Mutations in a nanobody designed against methylthioribose-1-phosphate isomerase

The target was a bacterial methylthioribose-1-phosphate isomerase, represented by this sequence: MILGGDRVAANGDVANKLGTFALSVICKAYGVPFYSVVPVSTIDFSINDGSAIPIEEREAEEVTHVQGVQVAPSGMQVYNPAFDVTPHQNITGIITEKGIMYPPFKENIERIRNGETL

The starting nanobody, numbered sequentially along its chain, was: EVQLVESGGGLVEAGGSLRLSCVASGLTALIFGMAWFRQVPGQEREFVSHISRFYDPTYYADSVKGRFTISRDNAKNAMYLQMNELKPDDTAVYYCAAVTYYISGRDRPENYHFWGQGTQVTVSS

This is the structural model for those sequences.
């Protein structure tokens, strides 16, 4: 299984479109390898893990109220359909233009941060 | 399918303690997070606390901070709420809820996909 990613935390957790986490659970249950394909620029070295992605809270509010047209039903307080987080434990590898990272992701992401080869 | 069953509710005097349990069954691998909500008849469900399956931070409504502690046992697919220093204002039906992806609006009932039947907590003065 090969999917994209919108953001990668320093520990290898991946934010991607809604449904990605559920698919990673299914892949793990059936022994299907699960890869994320991202450019290195998608890695946010300042974010330690997927729980630190509070930006999704602001984007959810922007989707409901910001564009001058209400795109969600009135009375919906939070709706976050665009992104979910896949924990790194469910990811076989992260494919980048600098090579493929396998676990341990934290150490390999730090190598990329330092300009090292994989 | 995920099914949630609450237990541990009851009658307690003000200042007392109760421990609520929520046990999940079915496709529990899909659960990303769980929460407690409470409801007084005629009012909307009120957020109490949230815990992630994967991350350590826990979240509380301001009205319960310092008195309530949420915890989890992933091996048992269970979530717990330790409620100390109970007040009459804590009287409500307490609901367990679960979500199948990471969410930012943890305090919003519409973000939760699965719900238990509820357990009554009554705090007498």
């Amino acid at each position: 299984m090969i999917l994209g990613g919108d953001r990668v935390a320093a520990n290898g957790d991946v934010a991607n479109k809604l449904g990605t986490f559920a698919l990673s659970v299914i892949c793990k249950a059936y022994g299907v390898p699960f890869y994320s394909v991202v450019p290195v620029s998608t890695i946010d070295f300042s974010i330690n893990d997927g729980s630190a992605i509070p930006i999704e809270e602001r984007e959810a509010e922007e989707v409901t109220h910001v564009q001058g047209v209400q795109v969600a039903p009135s009375g919906m307080q939070v709706y976050n359909p665009a992104f979910d987080v896949t924990p790194h434990q469910n990811i076989t590898g992260i494919i980048t233009e600098k090579g493929i990272m396998y676990p341990p992701f934290k150490e390999n992401i730090e190598r990329i941060r330092n300009g090292e080869t994989l | 399918e995920v099914q949630l069953v609450e237990s541990g509710g009851g009658l307690v005097e003000a200042g007392g303690s109760l421990r609520l349990s929520c046990v999940a069954s079915g496709l529990t691998a899909l659960i990303f997070g769980m929460a407690w909500f409470r409801q007084v008849p005629g009012q909307e469900r009120e957020f109490v606390s949230h815990i992630s399956r994967f991350y350590d931070p826990t979240y509380y409504a301001d009205s319960v901070k310092g008195r309530f502690t949420i915890s989890r046992d992933n091996a048992k697919n269970a979530m717990y709420l330790q409620m100390n220093e109970l007040k009459p204002d804590d009287t409500a039906v307490y609901y367990c809820a679960a979500v199948t992806y990471y969410i930012s609006g943890r305090d919003r009932p519409e973000n939760y996909h699965f719900w238990g039947q509820g357990t009554q907590v009554t705090v007498s003065s």

All structures and binding outcomes described here were predicted by computation, and none was measured in an assay.

The first variant carried F54Y in the binder's CDR2, where Phe54 lay against the target's Phe21 and Pro87. The mutation could be regarded as a predicted upgrade to binding, and the variant became the best design so far. Tyr54 kept both partners, while the binder's Phe32 lost contact with target Val85. The ring presumably preserved the hydrophobic fit, but the contacts did not explain the benefit of the hydroxyl.

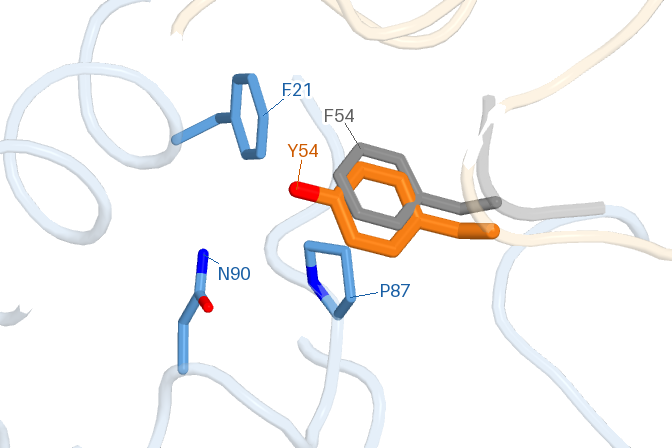
F54Y is shown with target Phe21, Pro87 and Asn90, the old side chain in gray, the new one in orange and the target's residues in blue. Each close-up shows one of several predicted models, with close polar atoms joined by dashes; the discussion ignores those that don't recur across predictions.

The mutation E110Q neutralized a CDR3 glutamate that rested on target Gln77. It had no appreciable consequence for predicted complex formation and was not retained. Gln110 stayed against Gln77 and formed a hydrogen bond with it. Such a bond may gain little where it merely replaces bonds to water.

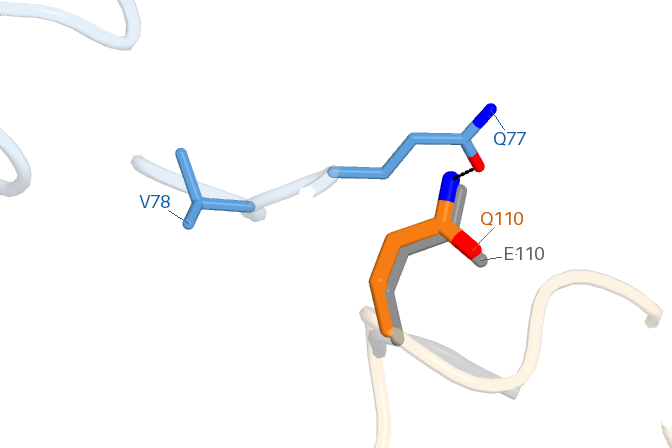
E110Q is shown with target Gln77 and Val78.

Y101G and E110S were introduced together in CDR3. Tyr101 had touched the target's loop residues Leu18, Tyr79 and Pro81, and Glu110 had touched Gln77. Predicted binding decreased, and the pair was discarded. Gly101 made no stable contact, and Ser110 only grazed Gln77. Lost packing and a more flexible loop were plausible causes, although neither mutation could be blamed individually.

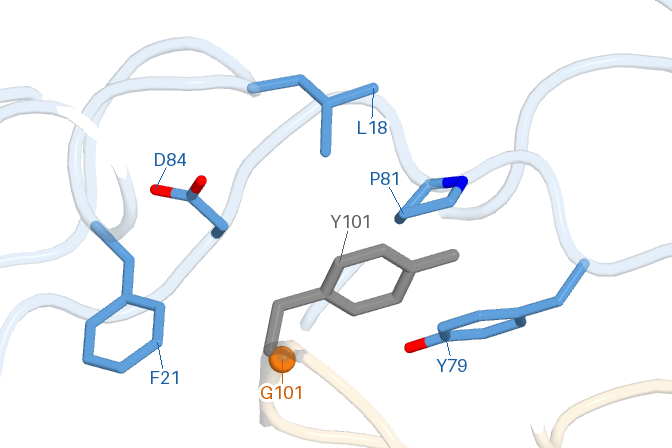
Y101G is shown with target Leu18, Phe21, Tyr79, Pro81 and Asp84.

Y102A removed a CDR3 ring that contacted the target's Ser51, Ile55 and Val85 and formed a hydrogen bond to the Ser51 backbone. Carrying this mutation, the binder was essentially unchanged in predicted binding, so the F54Y design stood. Ala102 reached only Val85, but the binder's Phe32 regained Val85 and the backbone of its Ser104 formed a hydrogen bond with target Tyr79. These adjustments may have offset the losses, and the tyrosine appeared dispensable.

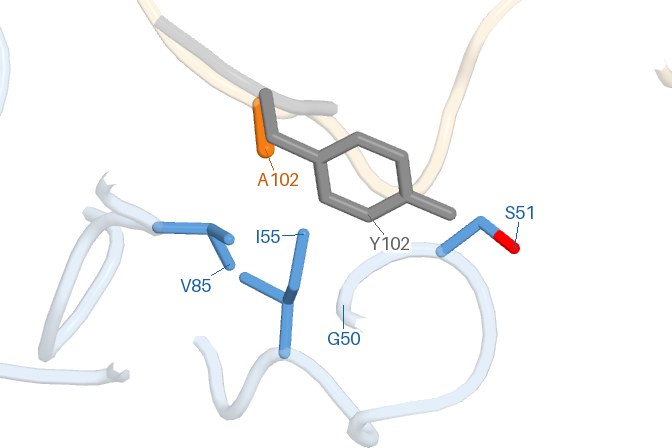
Y102A is shown with target Gly50, Ser51, Ile55 and Val85.

Y101V placed a small branched residue where the binder's tyrosine met target Leu18, Tyr79 and Pro81. Modelled engagement of the target persisted at about the same level, and the mutation was not kept. Val101 gave up all three partners and lay against target Asp84 instead. This suggested that the position required neither an aromatic ring nor those particular contacts.

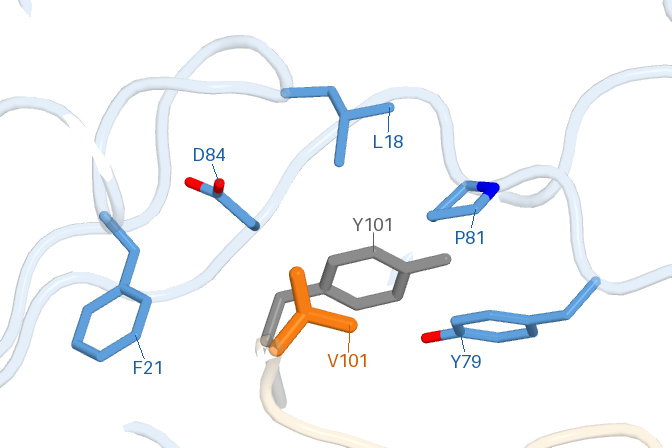
Y101V is shown with target Leu18, Phe21, Tyr79, Pro81 and Asp84.

Y102Q substituted a flexible amide for the tyrosine that bonded to target Ser51 and also touched Ile55 and Val85. This form of the binder was predicted to grip the target about as tightly as the best design so far, which it did not replace. Gln102 kept Val85 and formed a hydrogen bond to the backbone of target Gly50, while the binder's Arg108 lost a salt bridge to target Glu57. One polar contact with the backbone seemed to serve about as well as another.

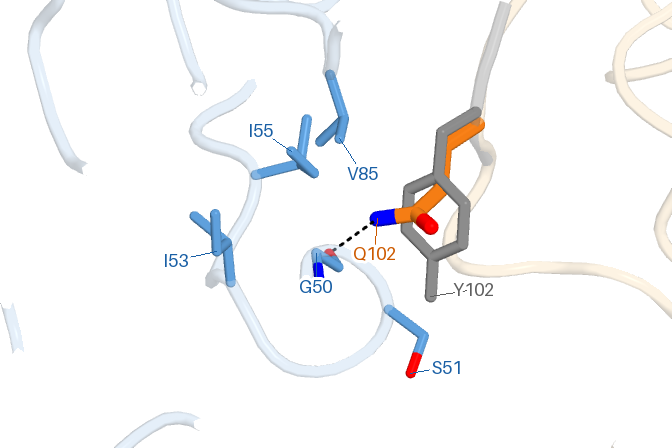
Y102Q is shown with target Gly50, Ser51, Ile53, Ile55 and Val85.

In CDR1, L30I exchanged a leucine for its isomer at a position that sat against Ala22 and Val25 on a target helix. This amounted to a large downgrade in predicted binding, and Leu30 was retained. The variant could not be placed reliably on the target, so its contacts could not be read. Isoleucine is similarly hydrophobic but branches closer to the backbone, which may have spoiled the fit against the helix or altered the shape of CDR1.

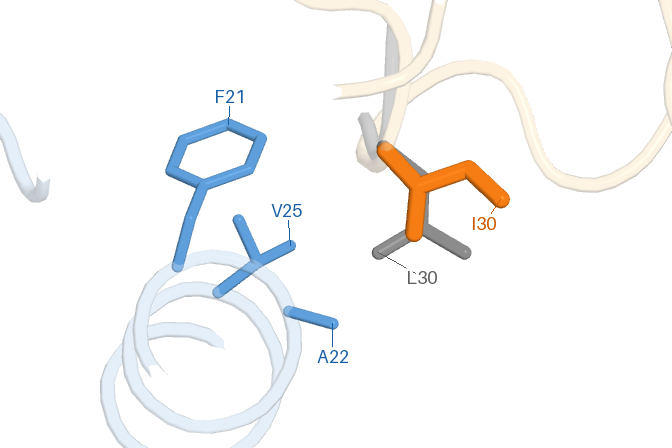
L30I is shown with target Phe21, Ala22 and Val25.

Y101H and Y102F altered the two adjacent CDR3 tyrosines at once. The first had touched target Leu18, Tyr79 and Pro81, and the second had touched Ile55 and Val85 and bonded to Ser51. The pair made little difference to computed complex formation and was not adopted. His101 kept Leu18 and Tyr79, while Phe102 kept all three packing partners without the hydrogen bond. Neither hydroxyl appeared essential, although opposing effects of the two mutations could not be excluded.

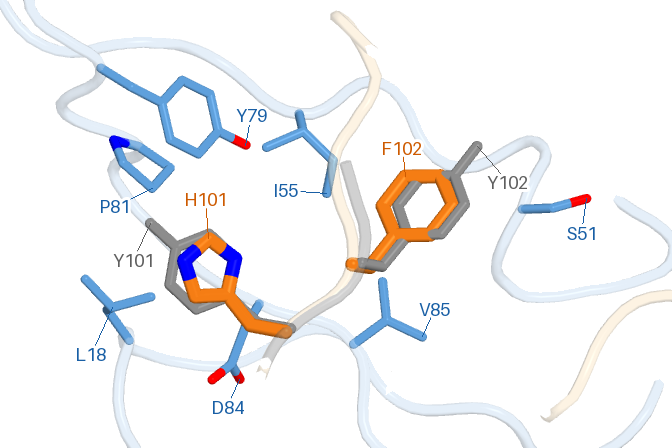
Y101H and Y102F are shown with target Leu18, Ser51, Ile55, Tyr79, Pro81, Asp84 and Val85.

Y55V replaced a CDR2 tyrosine that formed a hydrogen bond with target Asp13 and lay along Asp49, Gly50 and Ser51. Predicted binding fell sharply, and the mutation was rejected. No dependable bound arrangement emerged. Valine has neither a hydroxyl for the aspartate nor a flat ring to cover the short stretch around Gly50, and either deficiency could have been responsible.

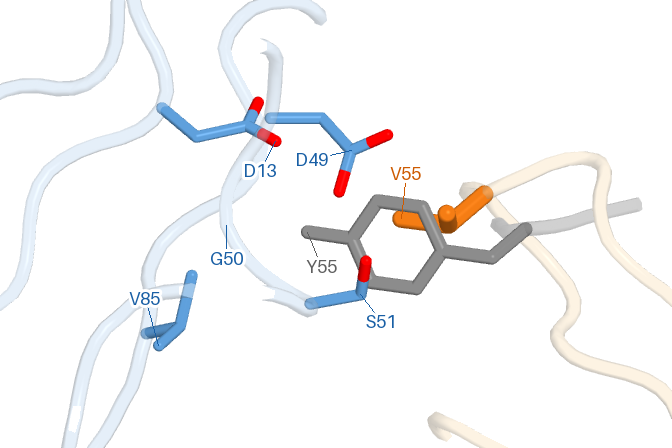
Y55V is shown with target Asp13, Asp49, Gly50, Ser51 and Val85.

Y101R and N111R added two positive charges to CDR3. Tyr101 had contacted target Leu18, Tyr79 and Pro81, and Asn111 had also rested on Tyr79. With both mutations, the binder was improved in predicted binding and became the best design so far, with F54Y still in place. Both arginines lay against Tyr79, and Arg111 formed a salt bridge with target Glu57 as the binder's Arg108 lost its own. Arginine can pack against aromatic rings, and its charge may have suited a region containing Glu57 and Asp84. Neither mutation was tested alone, so the gain belonged to the pair.

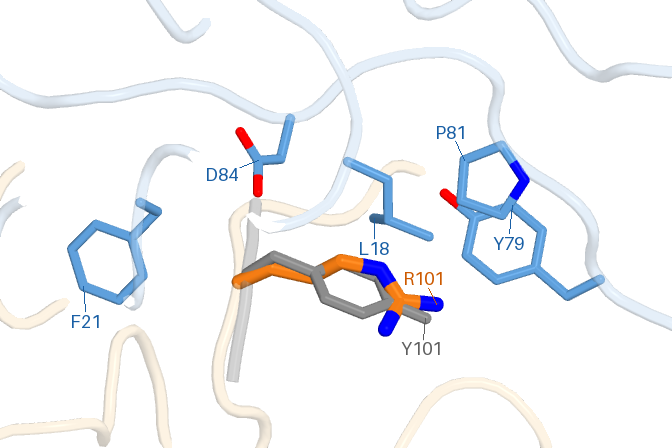
Y101R is shown with target Leu18, Phe21, Tyr79, Pro81 and Asp84.

S104Q lengthened a CDR3 serine that only brushed target Tyr79. Predicted engagement remained much as it was in the double-arginine design, and the serine stayed. Gln104 reached target Ile55, which suggested that a longer polar side chain could be accommodated but had little to contribute.

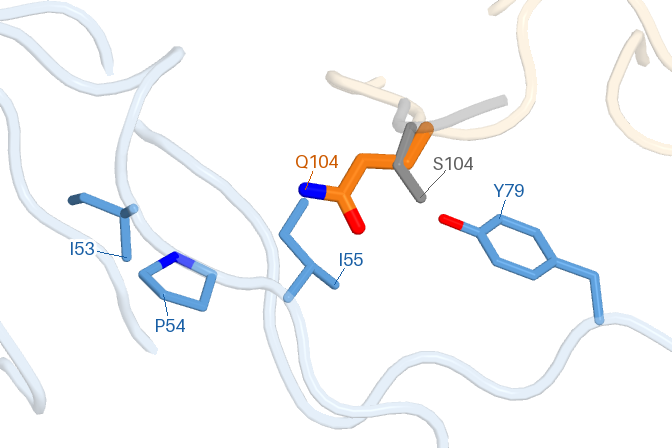
S104Q is shown with target Ile53, Pro54, Ile55 and Tyr79.

G105E put an acidic side chain on a CDR3 residue that had no lasting contact with the target. The variant was expected to hold the target about as firmly as before and was not carried forward. Glu105 likewise found no partner, and the salt bridge between the binder's Arg111 and target Glu57 disappeared. That bridge was therefore probably not essential to the advantage of the arginine pair.

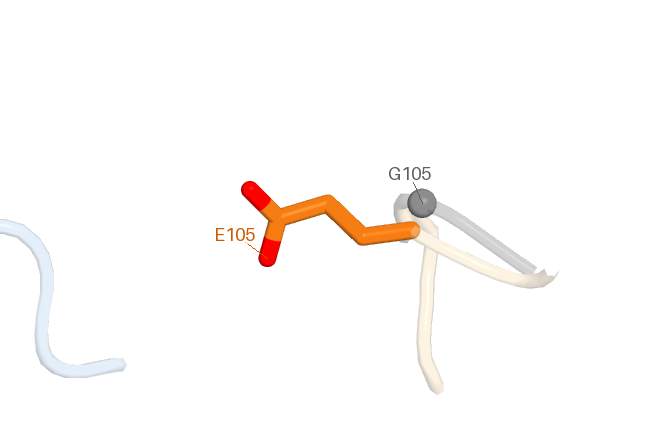
G105E is shown with no target residue close enough to be drawn.

S104L introduced a hydrophobic residue at the binder's serine that lightly touched target Tyr79. It counted as a downgrade in predicted binding and was dropped. Leu104 made only glancing contact with target Ile55. Since glutamine had been tolerated, size alone was an unlikely cause, and the branched, nonpolar side chain may instead have found too little surface to pack against.

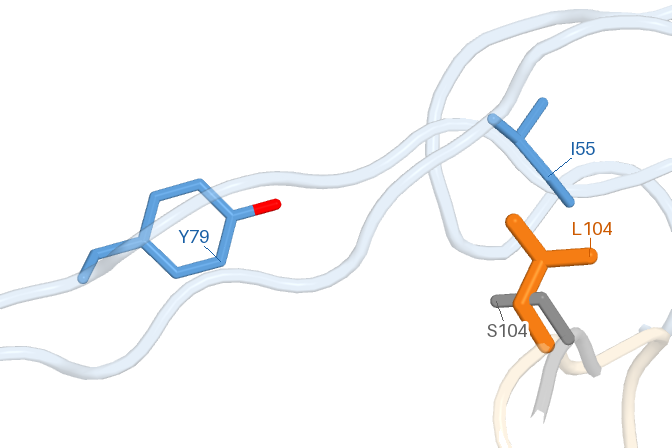
S104L is shown with target Ile55 and Tyr79.

F32V removed a CDR1 ring that lay against the target's Phe21 and Pro87, the same residues contacted by the binder's Tyr54. The consequence for predicted complex formation was a large loss, and Phe32 was kept. The position of the variant on the target was too uncertain for contacts to be assigned. Valine was probably too short to fill the space left in this hydrophobic cluster.

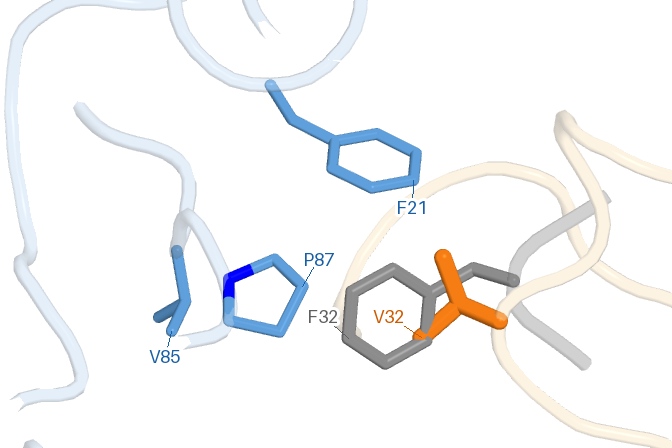
F32V is shown with target Phe21, Val85 and Pro87.

Y102L placed an aliphatic side chain at the CDR3 tyrosine that contacted target Ser51, Ile55 and Val85 and bonded to the Ser51 backbone. Predicted binding increased, and the mutation was adopted. Leu102 gave up Ser51 entirely but kept Ile55 and Val85. It may have matched these two aliphatic residues better than the small alanine, the polar glutamine or the flat aromatic rings had. Those alternatives had been tried before the arginines were added, however, so the comparison was indirect.

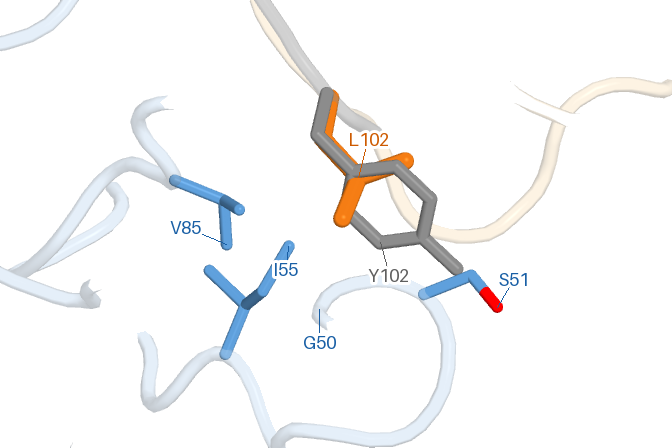
Y102L is shown with target Gly50, Ser51, Ile55 and Val85.

This variant was the best design overall. It combined F54Y, Y101R, Y102L and N111R, had a confidently modelled interface, and was predicted to bind far better than the starting nanobody. Its sequence was: EVQLVESGGGLVEAGGSLRLSCVASGLTALIFGMAWFRQVPGQEREFVSHISRYYDPTYYADSVKGRFTISRDNAKNAMYLQMNELKPDDTAVYYCAAVTRLISGRDRPERYHFWGQGTQVTVSS

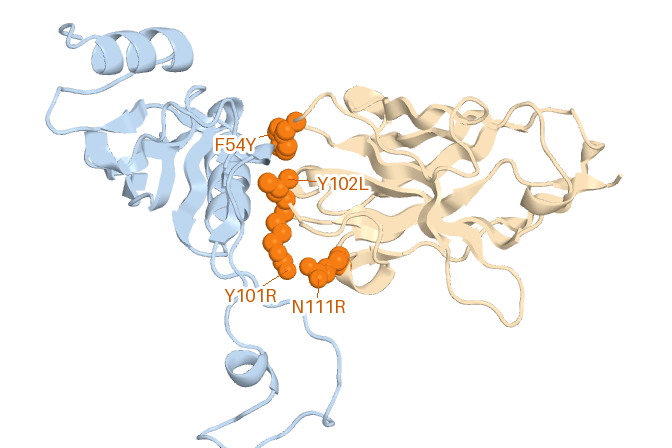
The whole final complex is shown with the target in pale blue, the binder in pale orange and the side chains that differ from the start as orange spheres.

Taken together, the predictions favored a binder anchored through CDR1 and CDR2. They called for leucine at position 30 against the target's Ala22 and Val25, aromatic rings at 32 and 54 against Phe21 and Pro87, and tyrosine at 55 bonded to Asp13 and covering Asp49 to Ser51. At position 54, tyrosine was preferred to phenylalanine. The substitutions most clearly to be avoided were isoleucine at 30 and valine at 32 or 55, all of which put a beta-branched residue at one of these anchors.

In the more tolerant CDR3, the predictions favored leucine at 102 against the target's Ile55 and Val85, along with the arginine pair at 101 and 111. In the final model, Arg101 lay against target Leu18 and Asp84 and Arg111 against Tyr79, with no salt bridge to Glu57. Position 104 suited a polar residue such as the original serine, whose backbone bonded to Tyr79. Leucine at 104 was disfavored, as was glycine at 101 combined with serine at 110. Overall, the predictions favored well-fitted packing and the tyrosine at Asp13, and depended little on any single hydrogen bond or salt bridge gained or lost in CDR3.